# Side-chain replacements in a minibinder against a tail completion protein

The target is a tail completion protein from Desulfurobacteriaceae.

Target sequence: MRKEILAELQSFLESKFPSLYVGRGYRNPAQVLSAKERSHAISIVPASDTQKRLNTKKQITWKILLIVSLRANTSEEGIDTLVETLEAIEKAVDQTNLNGLVIDVNTTGSILNPEVSHPFYEAALEIEVLYRR

Starting binder: SREEEAEVLRFELRLAVRKFANASPEDRAERRREFLSALREILRVIGKDREKRRRVIRVVREDPDAYAIYEAEVRNN

Backbone model:
Amino acid sequence: MRKEILAELQSFLESKFPSLYVGRGYRNPAQVLSAKERSHAISIVPASDTQKRLNTKKQITWKILLIVSLRANTSEEGIDTLVETLEAIEKAVDQTNLNGLVIDVNTTGSILNPEVSHPFYEAALEIEVLYRR
Amino acid sequence: SREEEAEVLRFELRLAVRKFANASPEDRAERRREFLSALREILRVIGKDREKRRRVIRVVREDPDAYAIYEAEVRNN
Repeated sequence: MRKEILAELQSFLESKFPSLYVGRGYRNPAQVLSAKERSHAISIVPASDTQKRLNTKKQITWKILLIVSLRANTSEEGIDTLVETLEAIEKAVDQTNLNGLVIDVNTTGSILNPEVSHPFYEAALEIEVLYRR
Repeated sequence: SREEEAEVLRFELRLAVRKFANASPEDRAERRREFLSALREILRVIGKDREKRRRVIRVVREDPDAYAIYEAEVRNN
């Protein structure tokens, strides 16, 4: 079930953002953008979950981080592009149930990483995937 | 990798600190528990690594109330 959810999420993001590299697992911006032609990436990073029993099933709320990494020539451009990208991902994710694999997908917060230095910019968008099994 | 796990957990901690800092009075207790849970988990994972611990504490210092809770309930344990 989780493997199928991750695969569908990756396909969905690739379809919505064909100019961005979409990958699995965390890499810092210097690593994920090390292929010289890449300037933008989304990394899908599974995180924690909570479970609740519903009679014969379990309802799972699964937190996943969508980490956005980009390279930019100025800090103003970097921050503006980062914010715009986060908003675009949030809007796209709020419009899907991953082809019916899950009950719901919600964005639950975002945060910029202030420790990353120019020319790289990094942020995380937290989503919660709700499903039953 | 363990390094990548620590980076992810630091993102989770930073989100928890932000949510605690912005919590309404009604939500404050639950956001506090979530913050402490995230903090304890990353400290467990990074162990005694001095540089990684400094980076974690820097995240906690982003909110003075979160830092006070860290000092009171975590630092000396």

All structures and binding outcomes here are predictions from a modeled interface, not measurements.

## F to D at position 11

Replacing the binder's F11 with D is predicted to be very harmful. In the parent sequence, the best design so far, this ring on helix 1 rests against target I67, I111, N113, E122, A123 and A124. The model finds no reliable placement for the mutant. Aspartate probably leaves this largely nonpolar patch uncovered while bringing a negative charge near target E122.

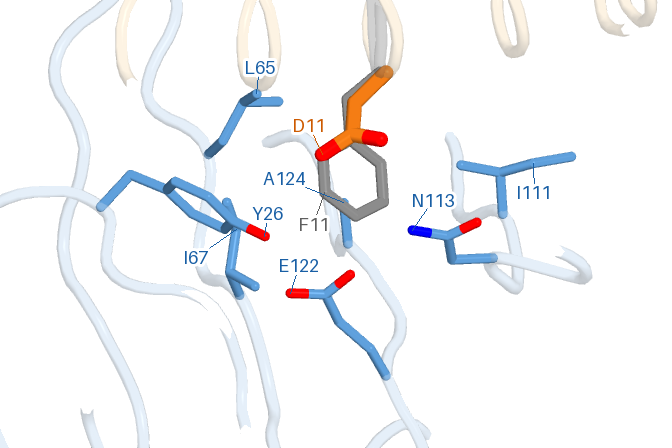
F to D at position 11, overlaid on the parent pose near target I67, I111 and E122, with the old side chain gray, the new one orange and target residues blue. In every panel, a dashed line is a polar contact in that particular model; a bond that most other predictions lack is treated as absent in the text.

## F to S at position 11

With S at the same position, predicted binding is again far weaker, and no convincing complex forms. Serine is uncharged, so repulsion cannot account for both results. The likelier shared cause is the loss of a hydrophobic side chain reaching target I67, I111 and A124.

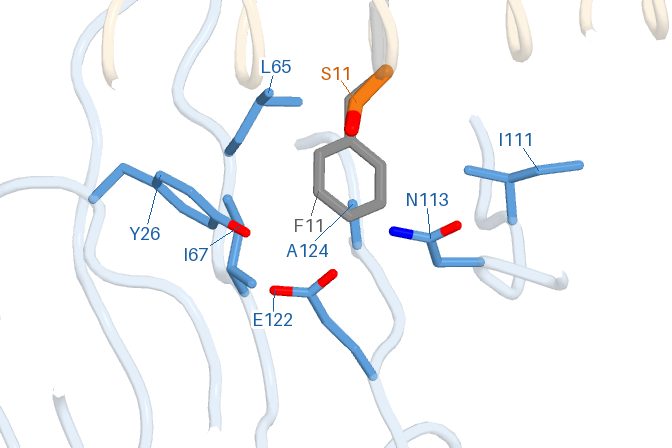
F to S at position 11, overlaid on the parent pose near target I67, I111 and A124.

## V to L at position 8, V to I at position 59

This mutant scores below the parent sequence. Binder L8 touches target Y26 and V45, just as valine does, while position 59 on helix 3 gives up a marginal contact with target E115. Elsewhere, binder E7 gains a hydrogen bond to target Y26, and binder R18 leaves target I111. These small shifts do not clearly explain the decline.

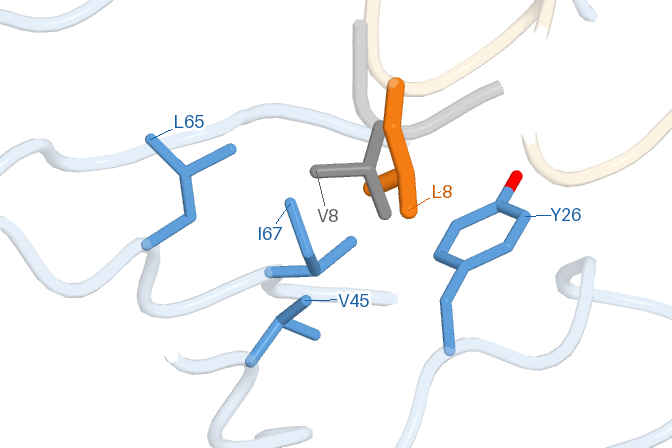
V to L at position 8, beside target Y26, V45, L65 and I67.

## E to Y at position 7, R to D at position 14, K to L at position 19

The predicted effect is strongly negative. In the parent sequence, E7 lies against target Y26, R14 forms a salt bridge with target E115, and K19 pairs with target E126 and hydrogen-bonds to the target backbone at T108. The mutant cannot be placed with confidence. Removing two positive charges and adding an acid opposite E115 plausibly suits this acidic surface poorly, though no replacement is tested alone.

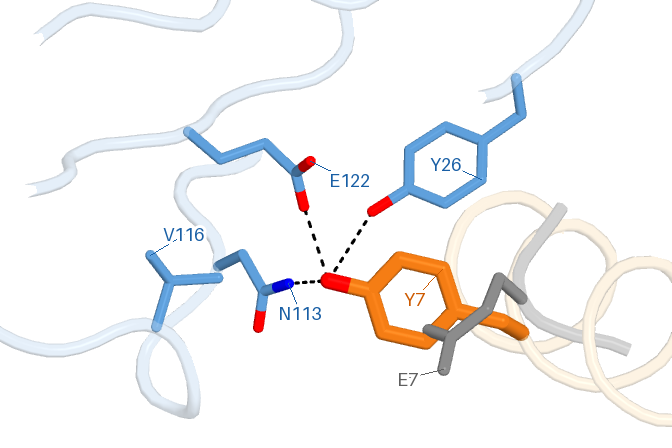
E to Y at position 7, near target Y26, N113, V116 and E122.

## R to L at position 14, L to E at position 15, E to R at position 62

By the model, this mutant is far less likely to bind, and its pose is uncertain. Leucine cannot reproduce binder R14's salt bridge to target E115. The parent's L15 sits against target S110, I111 and E126, so glutamate there would confront another acid. Binder E62 only grazes target P114, making it a less obvious suspect.

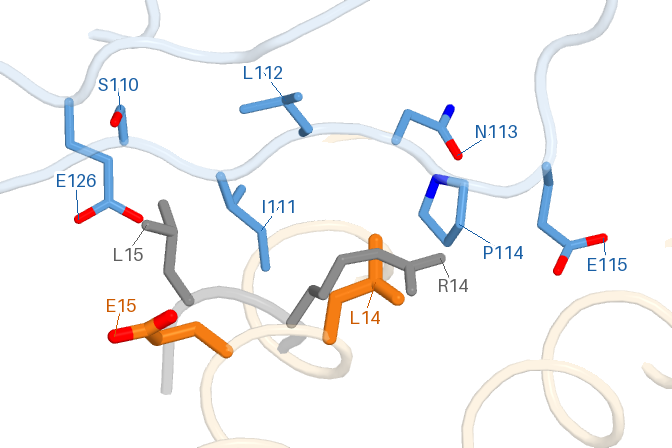
R to L at position 14 and L to E at position 15, facing target I111, P114, E115 and E126.

## E to H at position 4, E to R at position 12, R to N at position 14

Predicted binding is weaker. Binder H4 adds hydrogen bonds to target Q31 and the Y26 backbone, while position 12 stays peripheral. The shorter N14 keeps target I111 but loses P114 and E115, and binder K19 loses its bond to target T108. These losses may outweigh the gains, even though binder R58 now pairs with target E115. The starting binder remains the parent sequence.

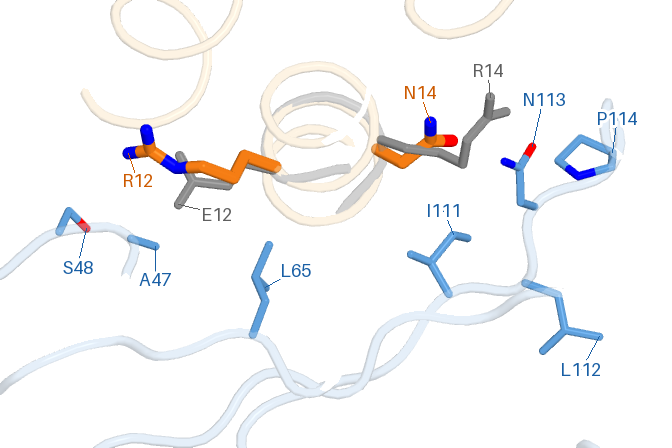
R to N at position 14 and E to R at position 12, near target A47, L65, I111 and P114.

## R to K at position 18

This single replacement is predicted to be helpful. Like arginine, binder K18 contacts target I111, but it also donates a hydrogen bond to the target backbone at S110. Binder R58 gains a salt bridge to target E115. Lysine keeps the charge, and its shorter reach may fit the exposed backbone better. K18 joins the parent sequence.

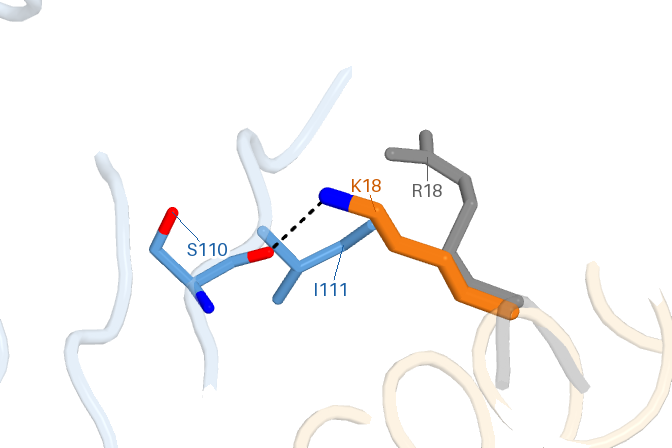
R to K at position 18, beside target S110 and I111.

## L to R at position 15, K to Q at position 18, K to Y at position 19

The mutant scores far below the new parent sequence and has no dependable pose. It alters three neighboring anchors: L15 against target G109 through I111, K18 bonded to target S110, and K19 paired with target E126. Arginine may be awkward in leucine's snug site, and tyrosine cannot supply the salt bridge, but the individual costs are unknown.

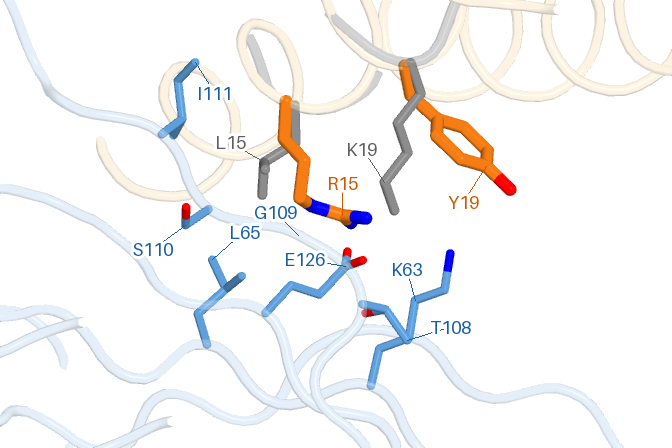
L to R at position 15 and K to Y at position 19, overlaid on the parent pose near target T108, I111 and E126.

## E to N at position 4, F to M at position 11

Together these have a positive predicted effect. Binder N4 stays against target Y26 and adds a hydrogen bond to target Q31. M11 keeps target I67, I111, E122 and A124, giving up N113 and A123 while reaching Y26. Flexible, nonpolar methionine may follow this surface better than a rigid ring.

Binder E12 also settles against target L65, although binder R14 and R55 lose their salt bridges to target E115 and binder K19 loses its backbone bond. Neither replacement can take sole credit, and both are carried forward.

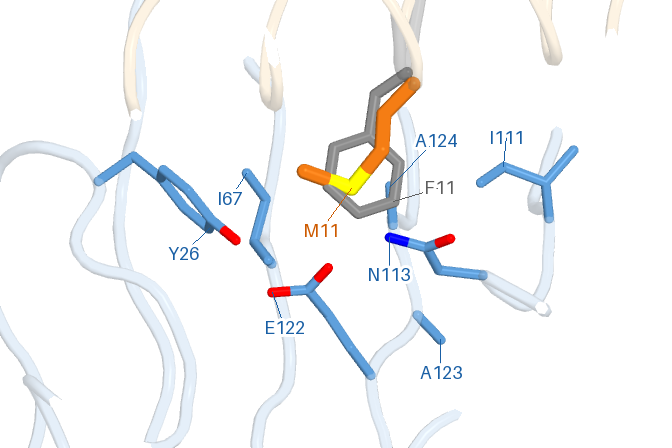
F to M at position 11, among target Y26, I67, I111 and A124.

## M to F at position 11, E to D at position 12

This pair is predicted to be harmful. F11 recovers its original contacts but lacks methionine's contact with target Y26. The shorter D12 loses target L65 and sits near the like-charged target E126, and binder N4 loses its bond to target Q31. The result fits a preference for methionine, but D12 could also be responsible.

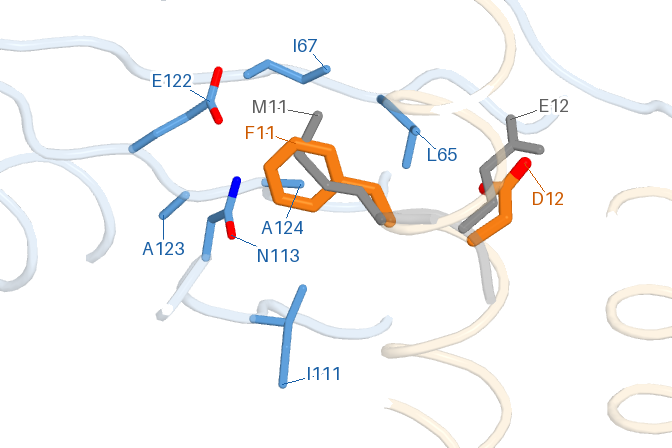
M to F at position 11 and E to D at position 12, near target L65, I67 and I111.

## N to Y at position 4, M to W at position 11

Predicted binding is much weaker with these two aromatics. Binder Y4 lies on target G25 and Y26 without the Q31 hydrogen bond. W11 reaches target L65 but leaves Y26, while binder V8 and E12 lose target Y26 and L65, respectively. The added bulk may keep neighboring side chains from seating.

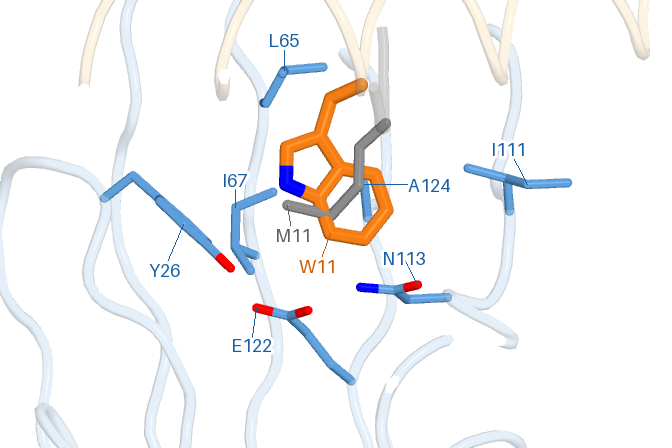
M to W at position 11, among target Y26, L65, I67 and I111.

## N to Y at position 4, M to Y at position 11, R to K at position 58

The model rates this mutant far less likely to bind. Binder Y4 hydrogen-bonds to the target Y26 backbone in place of Q31, and Y11 bonds to target E122. K58 lets go of target E115, which binder R14 and R55 take up. Yet binder V8 and E12 again lose target Y26 and L65, suggesting that extra polar contacts do not repay disturbed packing. Both this mutant and the previous one carry Y4, so position 11 cannot be blamed alone.

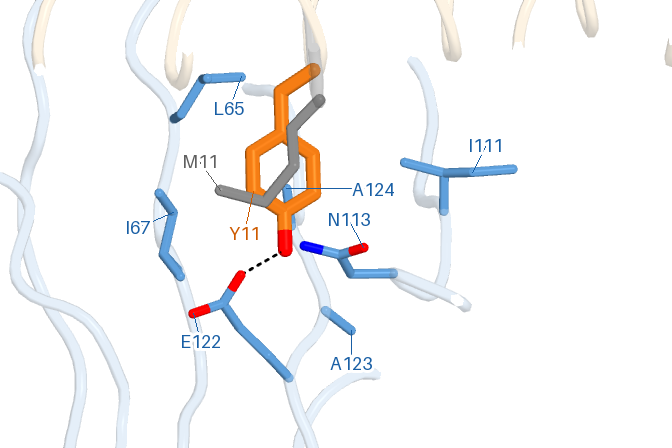
M to Y at position 11, near target I67, I111, N113 and E122.

## M to L at position 11, K to L at position 19

The two leucines have a large negative predicted effect. Binder L11 touches target I67, N113 and A124 but misses Y26, I111 and E122, perhaps because it is shorter and branched. L19 only brushes the target and loses the E126 salt bridge. New salt bridges from binder R10 and R14 to target E115 apparently do not compensate.

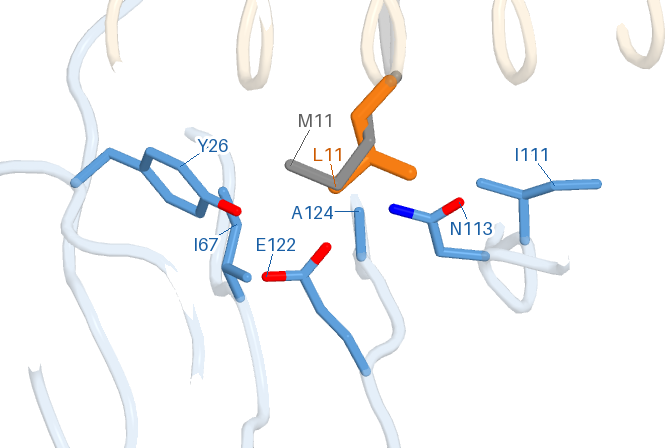
M to L at position 11, with target Y26, I67, I111 and A124.

## E to R at position 7, L to I at position 15, E to D at position 51

This mutant scores above the parent sequence. Binder E7 sits close to target E122, and reversing its charge turns a likely repulsion into a salt bridge while adding a hydrogen bond to target Y26. I15 keeps target G109, S110 and I111 and adds A124 and E126, so its branching may fit these strands better. Position 51, on helix 3, has no steady target contact either way.

Binder N4 also gains a bond to target N28, and binder R10 replaces R58 as a partner of target E115. Positions 7 and 15 are the plausible contributors, though neither is isolated. All three replacements enter the parent sequence.

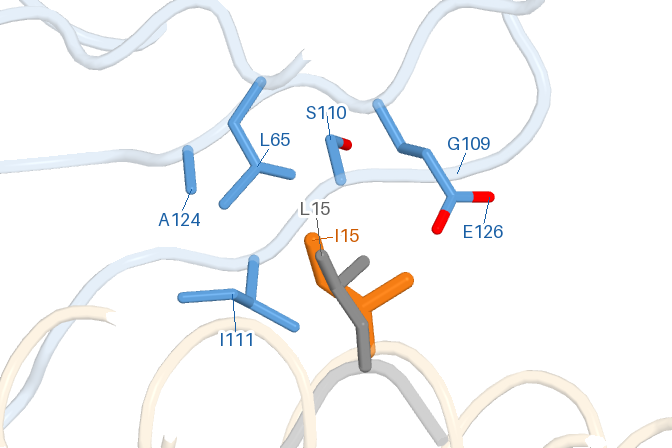
L to I at position 15, against target G109, S110, I111, A124 and E126.

## I to A at position 15, K to L at position 18

These replacements are predicted to be very harmful. Binder A15 retains only target I111, and the L18 side chain cannot hydrogen-bond to target S110. Farther along the helix, R7 loses its polar bonds to target Y26 and E122, and M11 loses target I111. Positions 15 and 18 may therefore help seat the whole helix.

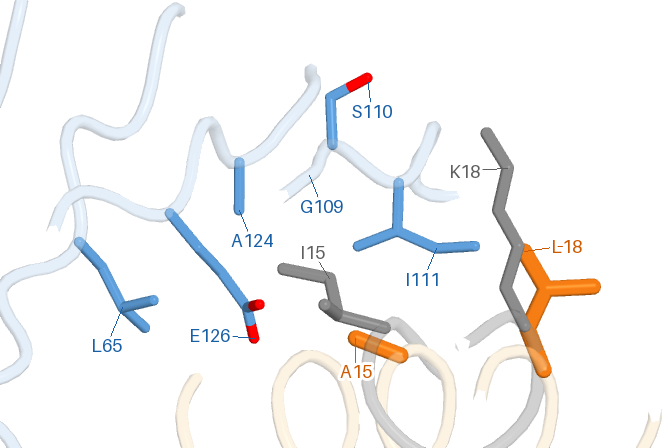
I to A at position 15 and K to L at position 18, near target S110, I111 and E126.

## M to L at position 11, K to I at position 19

Predicted binding is far weaker than for the parent sequence. Binder L11 keeps only target N113 and A124, I19 cannot pair with target E126, and R7 loses its salt bridge to target E122. Both mutants containing L11 also remove K19, so reduced packing and lost charge remain inseparable explanations.

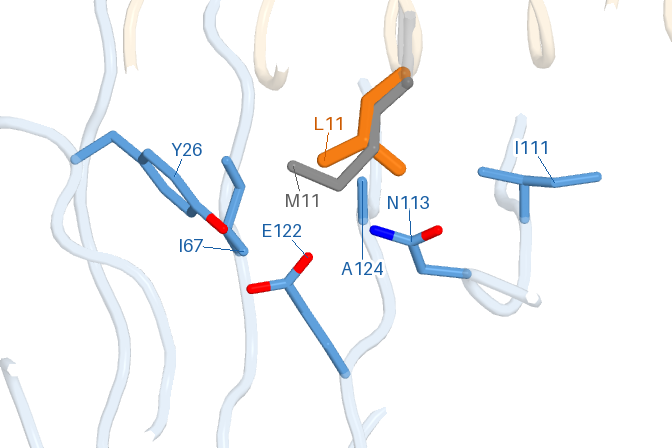
M to L at position 11, with target Y26, I67, N113, E122 and A124.

## The resulting design and the target's preferences

The best design scores far above the starting binder in predicted binding. It carries E to N at position 4, E to R at 7, F to M at 11, L to I at 15, R to K at 18 and E to D at 51.

Final sequence: SRENEARVLRMELRIAVKKFANASPEDRAERRREFLSALREILRVIGKDRDKRRRVIRVVREDPDAYAIYEAEVRNN

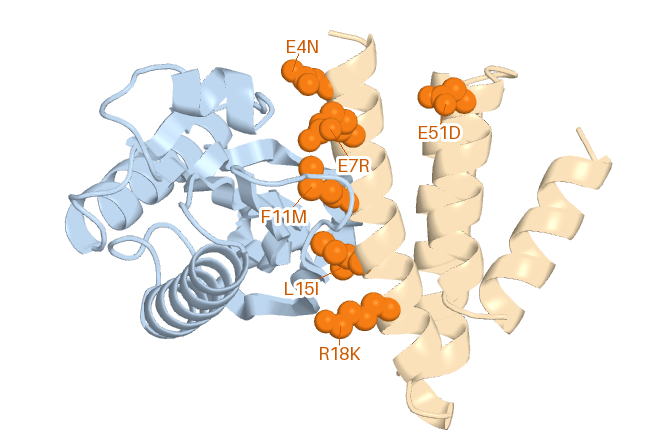
The final complex, with the target pale blue, the binder pale orange and side chains that differ from the start as orange spheres.

The predictions favor an interface carried by helix 1, with a nonpolar center at positions 11 and 15. Binder M11 covers target Y26, I67, I111 and A124, while I15 lies along target G109 through I111. Phenylalanine and leucine, respectively, are workable there too. Alongside them, binder V8 and E12 rest on target Y26 and L65.

Around this center, the model prefers hydrogen-bonding and positive side chains: N4 for target N28 and Q31, K18 for the target S110 backbone, R7 for target E122, R10 and R14 for target E115, and K19 for target E126. Binder R55 also pairs with target E115, and binder E34 with target K63. Of the retained replacements, only K18 is shown to help on its own.

The predictions argue most directly against a small polar or acidic residue at position 11. Combined replacements also caution against large aromatics at both 4 and 11, leucine at 11 with a nonpolar residue at 19, a tiny or charged residue at 15, and removing the positive charges at 14, 18 or 19.